# Nanobody design against an XRE family transcriptional regulator from Bacillaceae

This site asks a binder to satisfy two kinds of chemistry at once. On the target's helices, a greasy strip (Leu9, Val12, Ile16) lies among positively charged side chains (Lys8, Lys17, Arg19, Lys20). Close by, the end of the chain offers acidic Glu77, Glu78 and Glu81, the aromatic ring of Tyr82, and exposed backbone at Glu81 and Asn83. A good binder has to cover the grease without burying charge unpaired, and find partners for the polar groups around it.

Structures and outcomes here all come from a computer model's predictions; nobody has tested binding in the laboratory.

Target sequence: MANYIESKLYNVVIGIKIRKLRTERKWTQEELAFRAGMDVTYISDLENGKRNPTNITMKAVAEALEIEYNEIYPTPEEIKEYN

The binder is a nanobody, numbered straight along the chain shown rather than by an antibody scheme.

Starting design: EVQLVESGGGLVQPGGSLRLSCAASGRTFSIDILAWFRQAPGQEREFVAGILITYDLLLYADSVRGRFTNSRDNSKNTLYLQMNSLRAEDTAVYYCAARLPGNSFGPRSPSEYDYWGQGTLVTVSS

Predicted starting complex, target first:
């Protein structure tokens, strides 16, 4: 139970960060999906915290957003904001 | 275009319980966070509890975790705060707040919230 709750929170914060980064660029989810080489449904699920993405997926999204790979992952401080 | 009305405040003894209600009306379907804040005299408003609606995720300040329970009745657009094991330091005006979707990341700052209720006073005293 505790591990499930922690995993869900982590994936929610990832989704929040991706949504924030995308909307700062004024991109639609379709635009981010195109740039990352992914389905728009996958991007939507990812932003809504419904996916447990792989490191390969996260790298592709970070490259699409033109940010450093490590910037896409939540920090402990960011996790605490939503705990 | 969102109105929030708190109720349920009052005087209660230490160790007691109280249930606050926040009735939301207007264009409530667009709200992404509903939260409770409180403000003691001479203090800034501080986050108490919240719900991220899209994620069905409940948040609590460390000072109230395990004593307060946040919940929402979707059919009545009502946010509840069940406060148990009340202490003198819980004395404050409690505010309901709503945030519309935006680029902001942090749900715990009062500046992130677009709509506020009038507040309801909770006094915990012998």
């Amino acid at each position: 139970m505790a591990n499930y709750i922690e995993s869900k929170l982590y994936n929610v914060v990832i989704g929040i960060k991706i949504r924030k980064l995308r909307t700062e660029r004024k991109w639609t989810q379709e635009e981010l999906a195109f740039r990352a080489g992914m389905d728009v449904t996958y991007i939507s699920d990812l932003e809504n915290g419904k996916r447990n993405p792989t490191n390969i997926t996260m790298k592709a999204v970070a490259e699409a957003l033109e940010i450093e790979y490590n910037e896409i992952y939540p920090t402990p401080e960011e996790i605490k904001e939503y705990n | 275009e969102v109105q929030l009305v708190e109720s349920g405040g009052g005087l209660v003894q230490p160790g007691g319980s109280l249930r606050l209600s926040c009735a939301a009306s207007g264009r409530t379907f667009s709200i992404d966070i509903l939260a409770w804040f409180r403000q003691a005299p001479g203090q800034e408003r501080e986050f108490v509890a919240g719900i991220l609606i899209t994620y069905d995720l409940l948040l609590y300040a460390d000072s109230v975790r395990g004593r307060f329970t946040n919940s929402r009745d979707n059919s009545k657009n009502t946010l509840y705060l069940q406060m148990n094991s009340l202490r003198a330091e819980d004395t404050a005006v409690y505010y309901c707040a709503a945030r519309l979707p935006g680029n902001s990341f942090g749900p715990r700052s009062p500046s992130e919230y677009d709509y506020w209720g009038q507040g309801t006073l909770v006094t915990v005293s012998s």

In the starting design, CDR2 places Tyr55 against the target's Val12, Ile16 and Asn48, Leu57 against Leu9, and Leu52 and Leu59 against Tyr82. In CDR3, Phe105 covers a broad patch from Val13 to Tyr82, Pro107 touches Glu81 and Tyr82, and the Arg108 side chain hydrogen-bonds to the backbone of Glu81 and Asn83. This design is the first baseline. Each mutant below is compared with the baseline of its moment.

1. The first mutant has isoleucine in place of Leu52, lysine in place of Leu57, arginine in place of Pro107 and proline in place of Arg108. It is predicted to weaken binding greatly, and the baseline stands. The model finds no reliable placement for it, so there are no new contacts to read. One likely problem is Lys57, which brings a charge to the spot where Leu57 rests on the target's greasy Leu9.

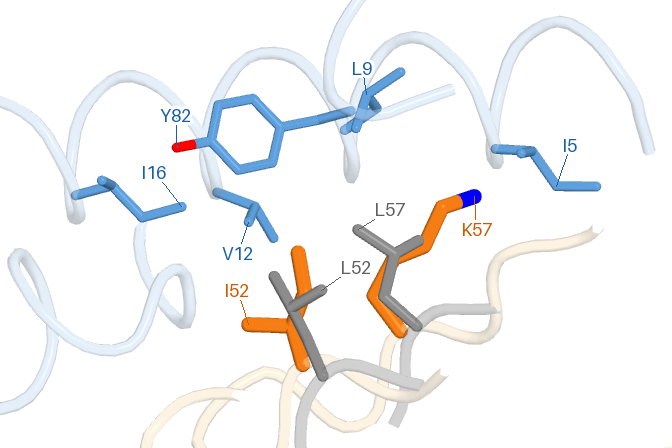
The binder's Leu57 and Leu52 (gray) and their replacements, lysine and isoleucine (orange), near target residues Leu9, Val12, Ile16 and Tyr82 (blue). The close-ups each come from a single predicted structure, whose polar contacts are dashed; a bond that most other predictions lack is treated as absent in the text.

2. Asparagine in place of Thr54 and threonine in place of Pro107 make a mutant that is predicted to strengthen binding; it becomes the new baseline. Asn54 makes no steady contact. Thr107 keeps Pro107's contacts with the target's Glu81 and Tyr82 and adds hydrogen bonds to Glu81 through both its backbone and its side chain. The hydroxyl that proline lacks probably helps, although the two replacements are not tested apart.

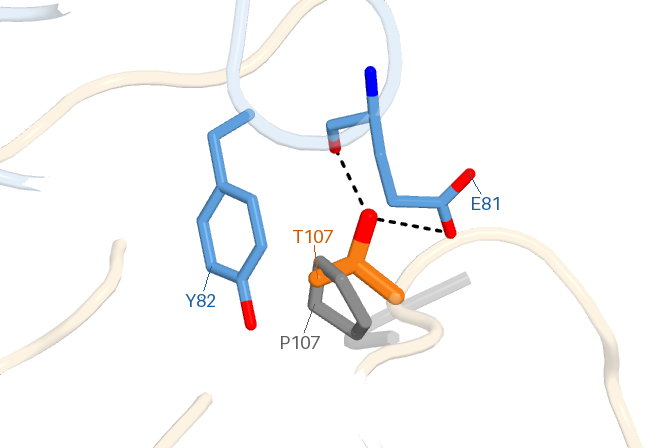
Threonine in place of the binder's Pro107, with the target's Glu81 and Tyr82.

3. With phenylalanine in place of Leu57, lysine in place of Leu59, arginine in place of Phe105 and lysine in place of Arg108, the mutant is expected to be a far weaker binder. The baseline is kept. Again the model cannot settle on a pose. In the baseline, Leu59 and Phe105 both lie against the target's Tyr82, and putting charged side chains at both positions plausibly spoils that greasy contact.

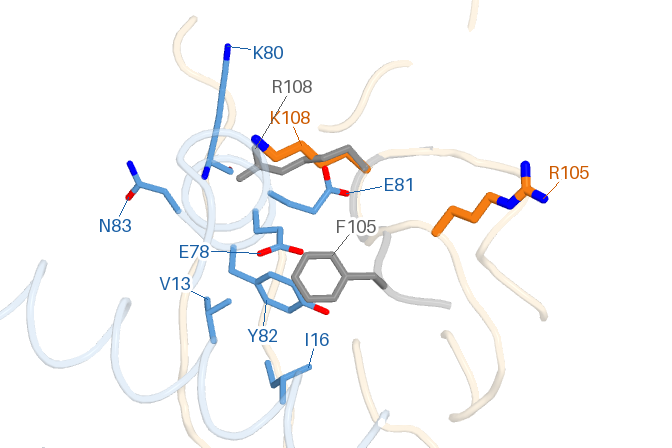
Arginine in place of Phe105 and lysine in place of Arg108, laid onto the earlier design's pose, with target residues including Ile16, Glu78, Glu81 and Tyr82.

4. This mutant carries a single replacement, isoleucine in place of Ser104, and is expected to enhance affinity. It is the new baseline. Ser104 has no steady contact, whereas Ile104 reaches the target's Ile16, Lys17, Lys20, Glu78 and Tyr82, and its backbone hydrogen-bonds to Tyr82. Phe105 shifts from Val13 towards Glu77, and the Gly106 backbone now bonds to Glu81. The likely gain is the larger greasy surface at position 104.

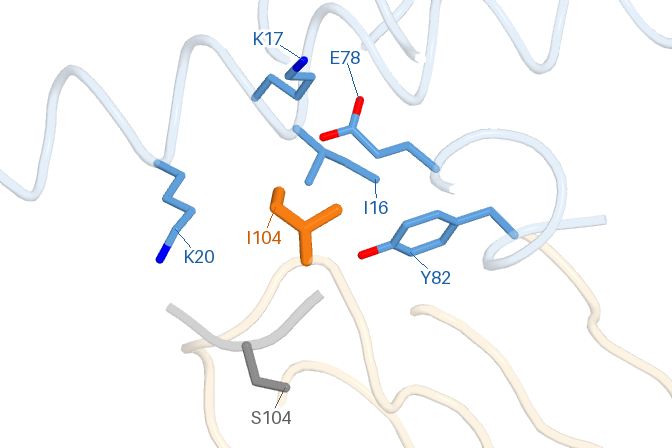
Isoleucine in place of Ser104, with the old binder laid onto the new pose, near the target's Ile16, Lys17, Lys20, Glu78 and Tyr82.

5. Serine in place of Phe29, valine in place of Leu52, glutamate in place of Tyr55 and serine in place of Ile104 give a mutant that is much less likely to bind, by the model. The baseline does not change. Glu55 forms a salt bridge with the target's Arg19 but gives up Ile16 and Asn48, while Val52 still touches Tyr82. Ser104 loses every steady contact that Ile104 makes, which probably accounts for part of the drop.

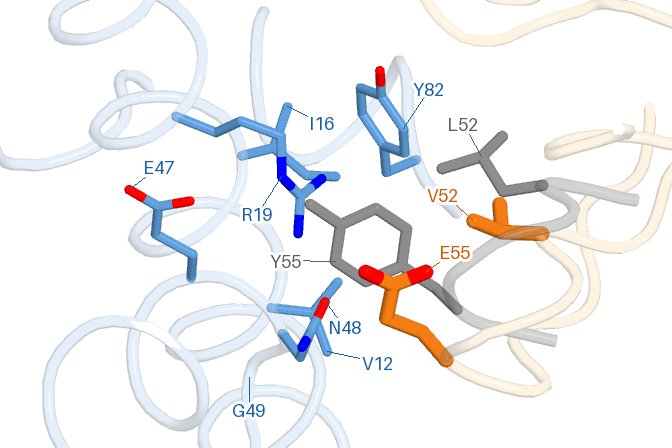
Glutamate in place of Tyr55 and valine in place of Leu52, near target residues including Val12, Arg19, Asn48 and Tyr82.

6. The next mutant has arginine in place of Tyr55, leucine in place of Phe105, valine in place of Gly106 and proline in place of Arg108. Its predicted binding is far weaker, so the baseline stays, and no dependable pose emerges. Proline cannot supply the side-chain hydrogen bonds that Arg108 makes to the backbone of the target's Glu81 and Asn83, a probable cost among several possible ones.

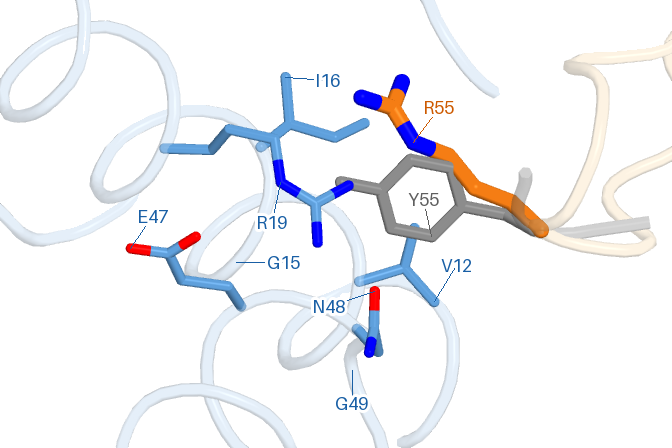
Arginine in place of Tyr55, laid onto the earlier design's pose, near target residues including Val12, Ile16, Arg19 and Asn48.

7. Tyrosine in place of Leu57 and lysine in place of Gly106 are together predicted to weaken binding, and the baseline holds. Tyr57 actually gains, touching the target's Lys8 as well as Leu9 and Tyr82 and hydrogen-bonding to the Tyr82 backbone. Lys106, however, loses the backbone hydrogen bond that Gly106 makes to Glu81. That loss may outweigh the gain, but the pair is not separated here.

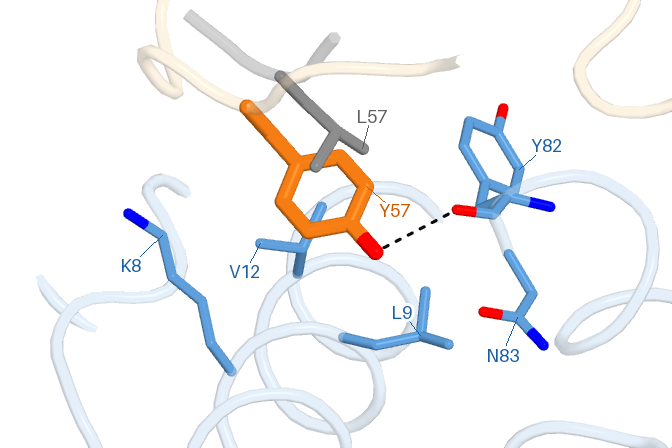
Tyrosine in place of Leu57, near the target's Lys8, Leu9, Val12, Tyr82 and Asn83.

8. Serine in place of Tyr55, tyrosine in place of Leu57, isoleucine in place of Leu59 and alanine in place of Asp114 produce a mutant that is more likely to bind, by the model. All four pass into the new baseline. Tyr57 lies on the target's Lys8, Leu9 and Val12, and Ile59 keeps the contact with Tyr82. Ser55 retains only Val12, and position 114 has no steady contact before or after. With so much lost at position 55, the contacts do not explain the improvement.

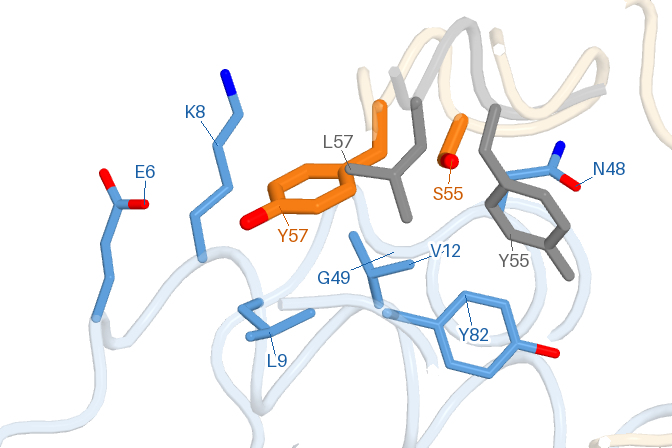
Serine in place of Tyr55 and tyrosine in place of Leu57, near target residues including Lys8, Leu9, Val12 and Asn48.

9. Here tyrosine stands in place of Asn54, proline in place of Leu58, glycine in place of Asn103 and lysine in place of Gly106. The mutant is expected to be a stronger binder and becomes the baseline. Tyr54 settles on the target's Arg19, which Asn54 only grazes, and Lys106 this time preserves the backbone hydrogen bond to Glu81. An aromatic ring against a positively charged arginine is often favorable, so Tyr54 may contribute, though its share is unknown.

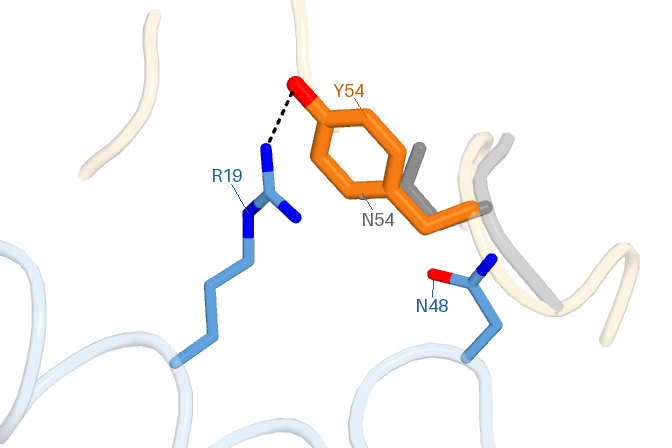
Tyrosine in place of Asn54, with the target's Arg19 and Asn48.

10. A mutant with glutamate in place of Tyr54, tyrosine in place of Gly103, glutamate in place of Ile104 and histidine in place of Thr107 is predicted to lose a great deal of binding strength. The baseline remains, and the mutant's pose is too uncertain to read. Ile104 is a greasy contact for the target's Tyr82, and a charged glutamate is probably a poor substitute there.

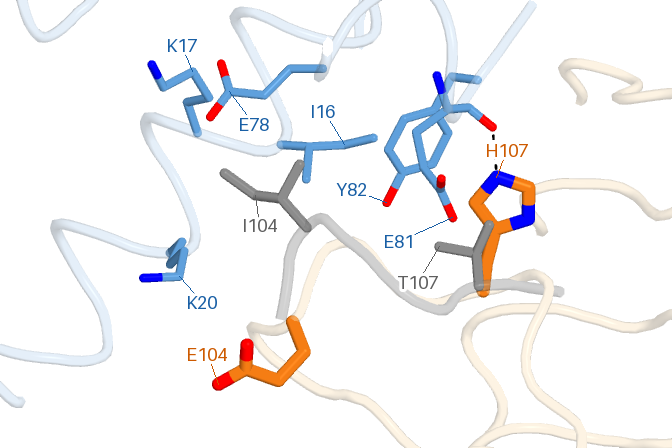
Glutamate in place of Ile104 and histidine in place of Thr107, near target residues including Lys17, Lys20, Glu78, Glu81 and Tyr82.

11. Methionine in place of Tyr57, arginine in place of Ile104, tyrosine in place of Phe105 and serine in place of Arg108 are expected to reduce affinity sharply. The baseline is retained, once more without a trustworthy pose for the mutant. Position 104 now carries a positive charge instead of a negative one, and exchanging grease for charge is again a plausible fault.

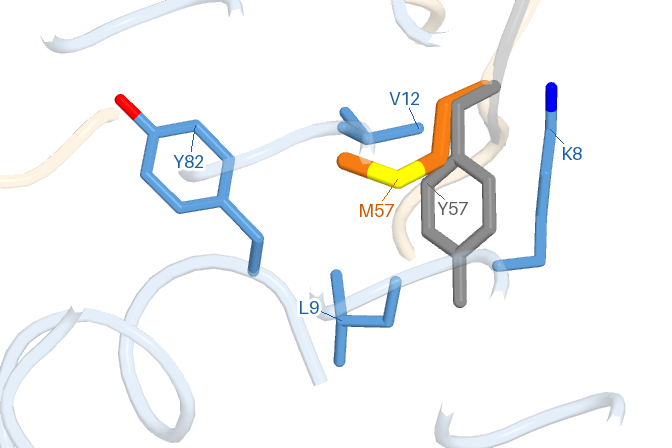
Methionine in place of Tyr57, laid onto the earlier design's pose, with the target's Lys8, Leu9, Val12 and Tyr82.

12. Tyrosine in place of Leu52, tyrosine in place of Phe105, phenylalanine in place of Thr107 and asparagine in place of Arg108 make a mutant predicted to bind far more weakly. The baseline is unchanged, and the model offers no firm pose. Phenylalanine has no polar group to replace the side-chain hydrogen bond from Thr107 to the target's Glu81, which may be part of the trouble.

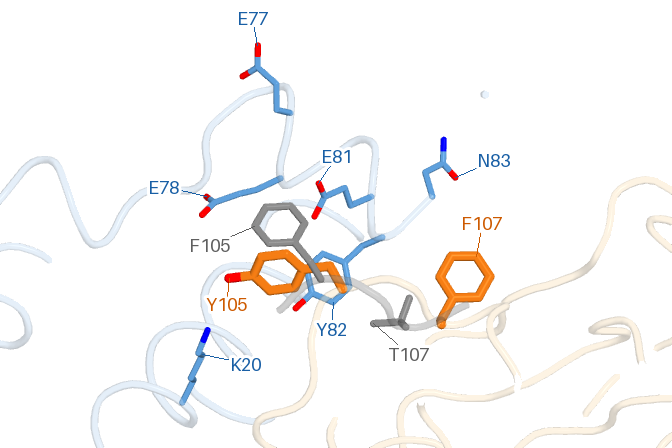
Tyrosine in place of Phe105 and phenylalanine in place of Thr107, near target residues including Glu77, Glu78, Glu81 and Tyr82.

13. In this mutant, threonine is in place of Tyr54, phenylalanine in place of Ser55, asparagine in place of Gly102 and serine in place of Ile104. It is much less likely to bind, by the model, and the baseline stays. Phe55 covers more of the target than Ser55 does, reaching Val12, Ile16, Asn48 and Gly49. Ser104, though, just grazes Tyr82, and losing the greasy side chain there is a likely cause.

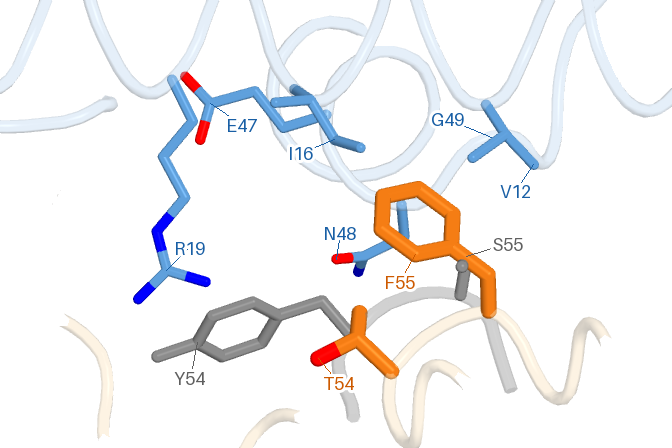
Phenylalanine in place of Ser55 and threonine in place of Tyr54, near target residues including Val12, Ile16, Arg19 and Asn48.

14. Phenylalanine in place of Tyr54, tyrosine in place of Ser55, threonine in place of Ile59 and isoleucine in place of Phe105 are together expected to weaken binding severely. The baseline stands. Tyr55 adds contacts with the target's Ile16 and Asn48 and side-chain hydrogen bonds to the backbone of Ile16 and Glu47. In contrast, Ile105 has little hold on the Glu77, Glu78 and Glu81 patch that Phe105 covers, perhaps because it is smaller.

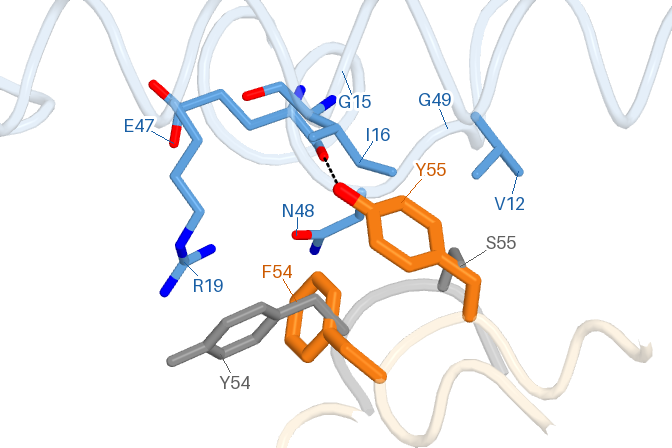
Tyrosine in place of Ser55 and phenylalanine in place of Tyr54, near target residues including Val12, Ile16, Arg19 and Asn48.

15. With phenylalanine in place of Tyr54, leucine in place of Ser55, methionine in place of Phe105 and valine in place of Thr107, the mutant is expected to be a weaker binder, and the baseline is kept. Met105 holds the same three glutamates as Phe105, and Phe54 still meets the target's Arg19. Val107 keeps its backbone hydrogen bond to Glu81 but, having no hydroxyl, loses the side-chain one, a possible reason for the decline.

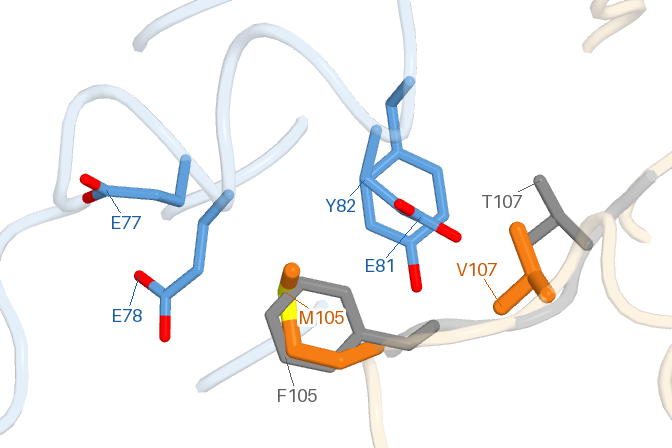
Methionine in place of Phe105 and valine in place of Thr107, with the target's Glu77, Glu78, Glu81 and Tyr82.

16. A lone replacement, glutamate in place of Ile59, is predicted to weaken binding drastically. The baseline does not move. The model no longer gives a confident placement, so this one position matters a great deal to the prediction. Ile59 rests on the target's Tyr82, and a negative charge is probably unwelcome in that greasy contact, with Glu81 next along the chain.

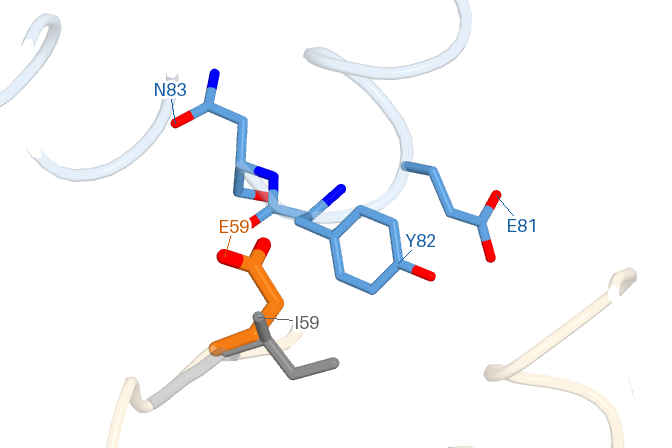
Glutamate in place of Ile59, laid onto the earlier design's pose, with the target's Glu81, Tyr82 and Asn83.

17. Phenylalanine in place of Tyr54, leucine in place of Tyr57, leucine in place of Gly103 and lysine in place of Arg108 yield a mutant with much weaker predicted binding; the baseline persists. Phe54 still lies on the target's Arg19, and Leu57 keeps Leu9 and Val12 but loses Lys8. Lys108 no longer makes Arg108's hydrogen bonds to the backbone of Glu81 and Asn83. Its positive charge alone seems not to make up for them.

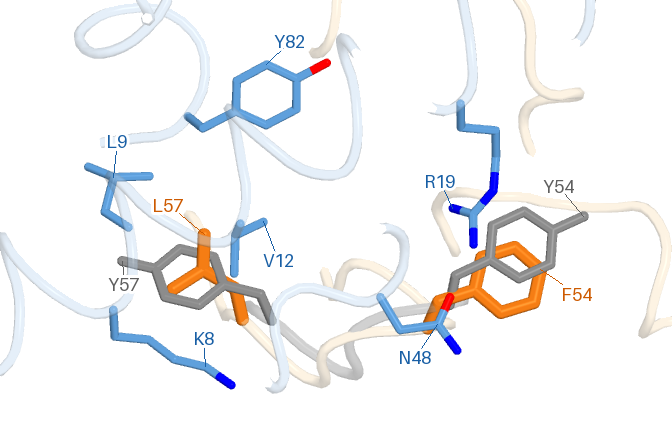
Leucine in place of Tyr57 and phenylalanine in place of Tyr54, near target residues including Lys8, Leu9, Val12 and Arg19.

18. Tyrosine in place of Arg108, with nothing else altered, is expected to reduce affinity, so the baseline is not replaced. Tyr108 lies against the target's Glu81 but makes neither of the hydrogen bonds that Arg108 sends to the backbone of Glu81 and Asn83. Their loss is the likeliest explanation.

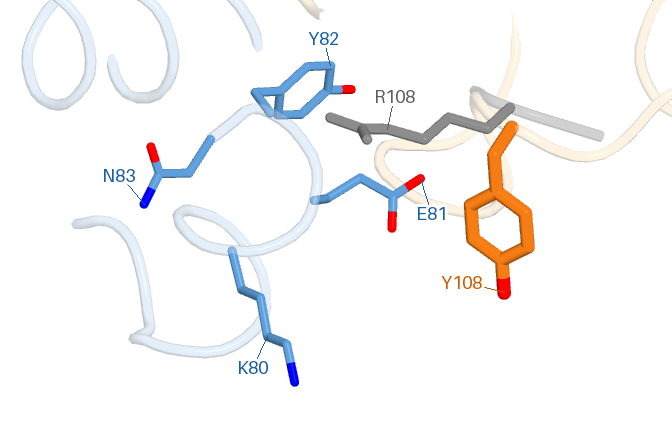
Tyrosine in place of Arg108, near the target's Lys80, Glu81, Tyr82 and Asn83.

The best design overall is therefore the baseline set by mutant 9, which is predicted to bind far more strongly than the starting design.

Final design: EVQLVESGGGLVQPGGSLRLSCAASGRTFSIDILAWFRQAPGQEREFVAGILIYSDYPIYADSVRGRFTNSRDNSKNTLYLQMNSLRAEDTAVYYCAARLPGGIFKTRSPSEYAYWGQGTLVTVSS

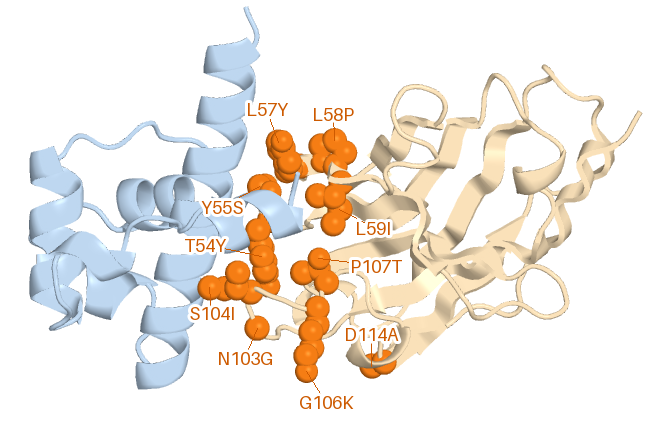
The whole final complex, with the target in pale blue, the binder in pale orange and the side chains that differ from the start as orange spheres.

**What this target wants from a binder**

The predictions favor a CDR3 that combines grease with hydrogen bonds. The clearest evidence is at position 104, where isoleucine in place of serine helps on its own; serine, glutamate and arginine later appear there only in much weaker mutants, always with other replacements. Position 108 favors arginine, whose side chain bonds to the backbone of the target's Glu81 and Asn83. Tyrosine alone is worse there, and proline, lysine, serine and asparagine occur only in losing combinations. Threonine suits position 107, where it can bond to Glu81, and phenylalanine remains the best choice seen at position 105, though neither is tested alone.

In CDR2, position 59 calls for a greasy side chain against Tyr82, and a glutamate there is strongly disfavored even by itself. Leucine at position 52 touches the same ring, but its alternatives are never isolated. Tyrosine at positions 54 and 57 belongs to the best design, meeting Arg19 and the Lys8, Leu9 and Val12 patch respectively, with its separate value unproven. Position 55 is a caution: serine is accepted there, while larger side chains that touch more of the target appear in weaker mutants. More contact does not guarantee a better prediction.

Above all, the predictions advise against placing charge where the binder meets Tyr82 through grease, and against giving up the hydrogen bonds to Glu81 and Asn83.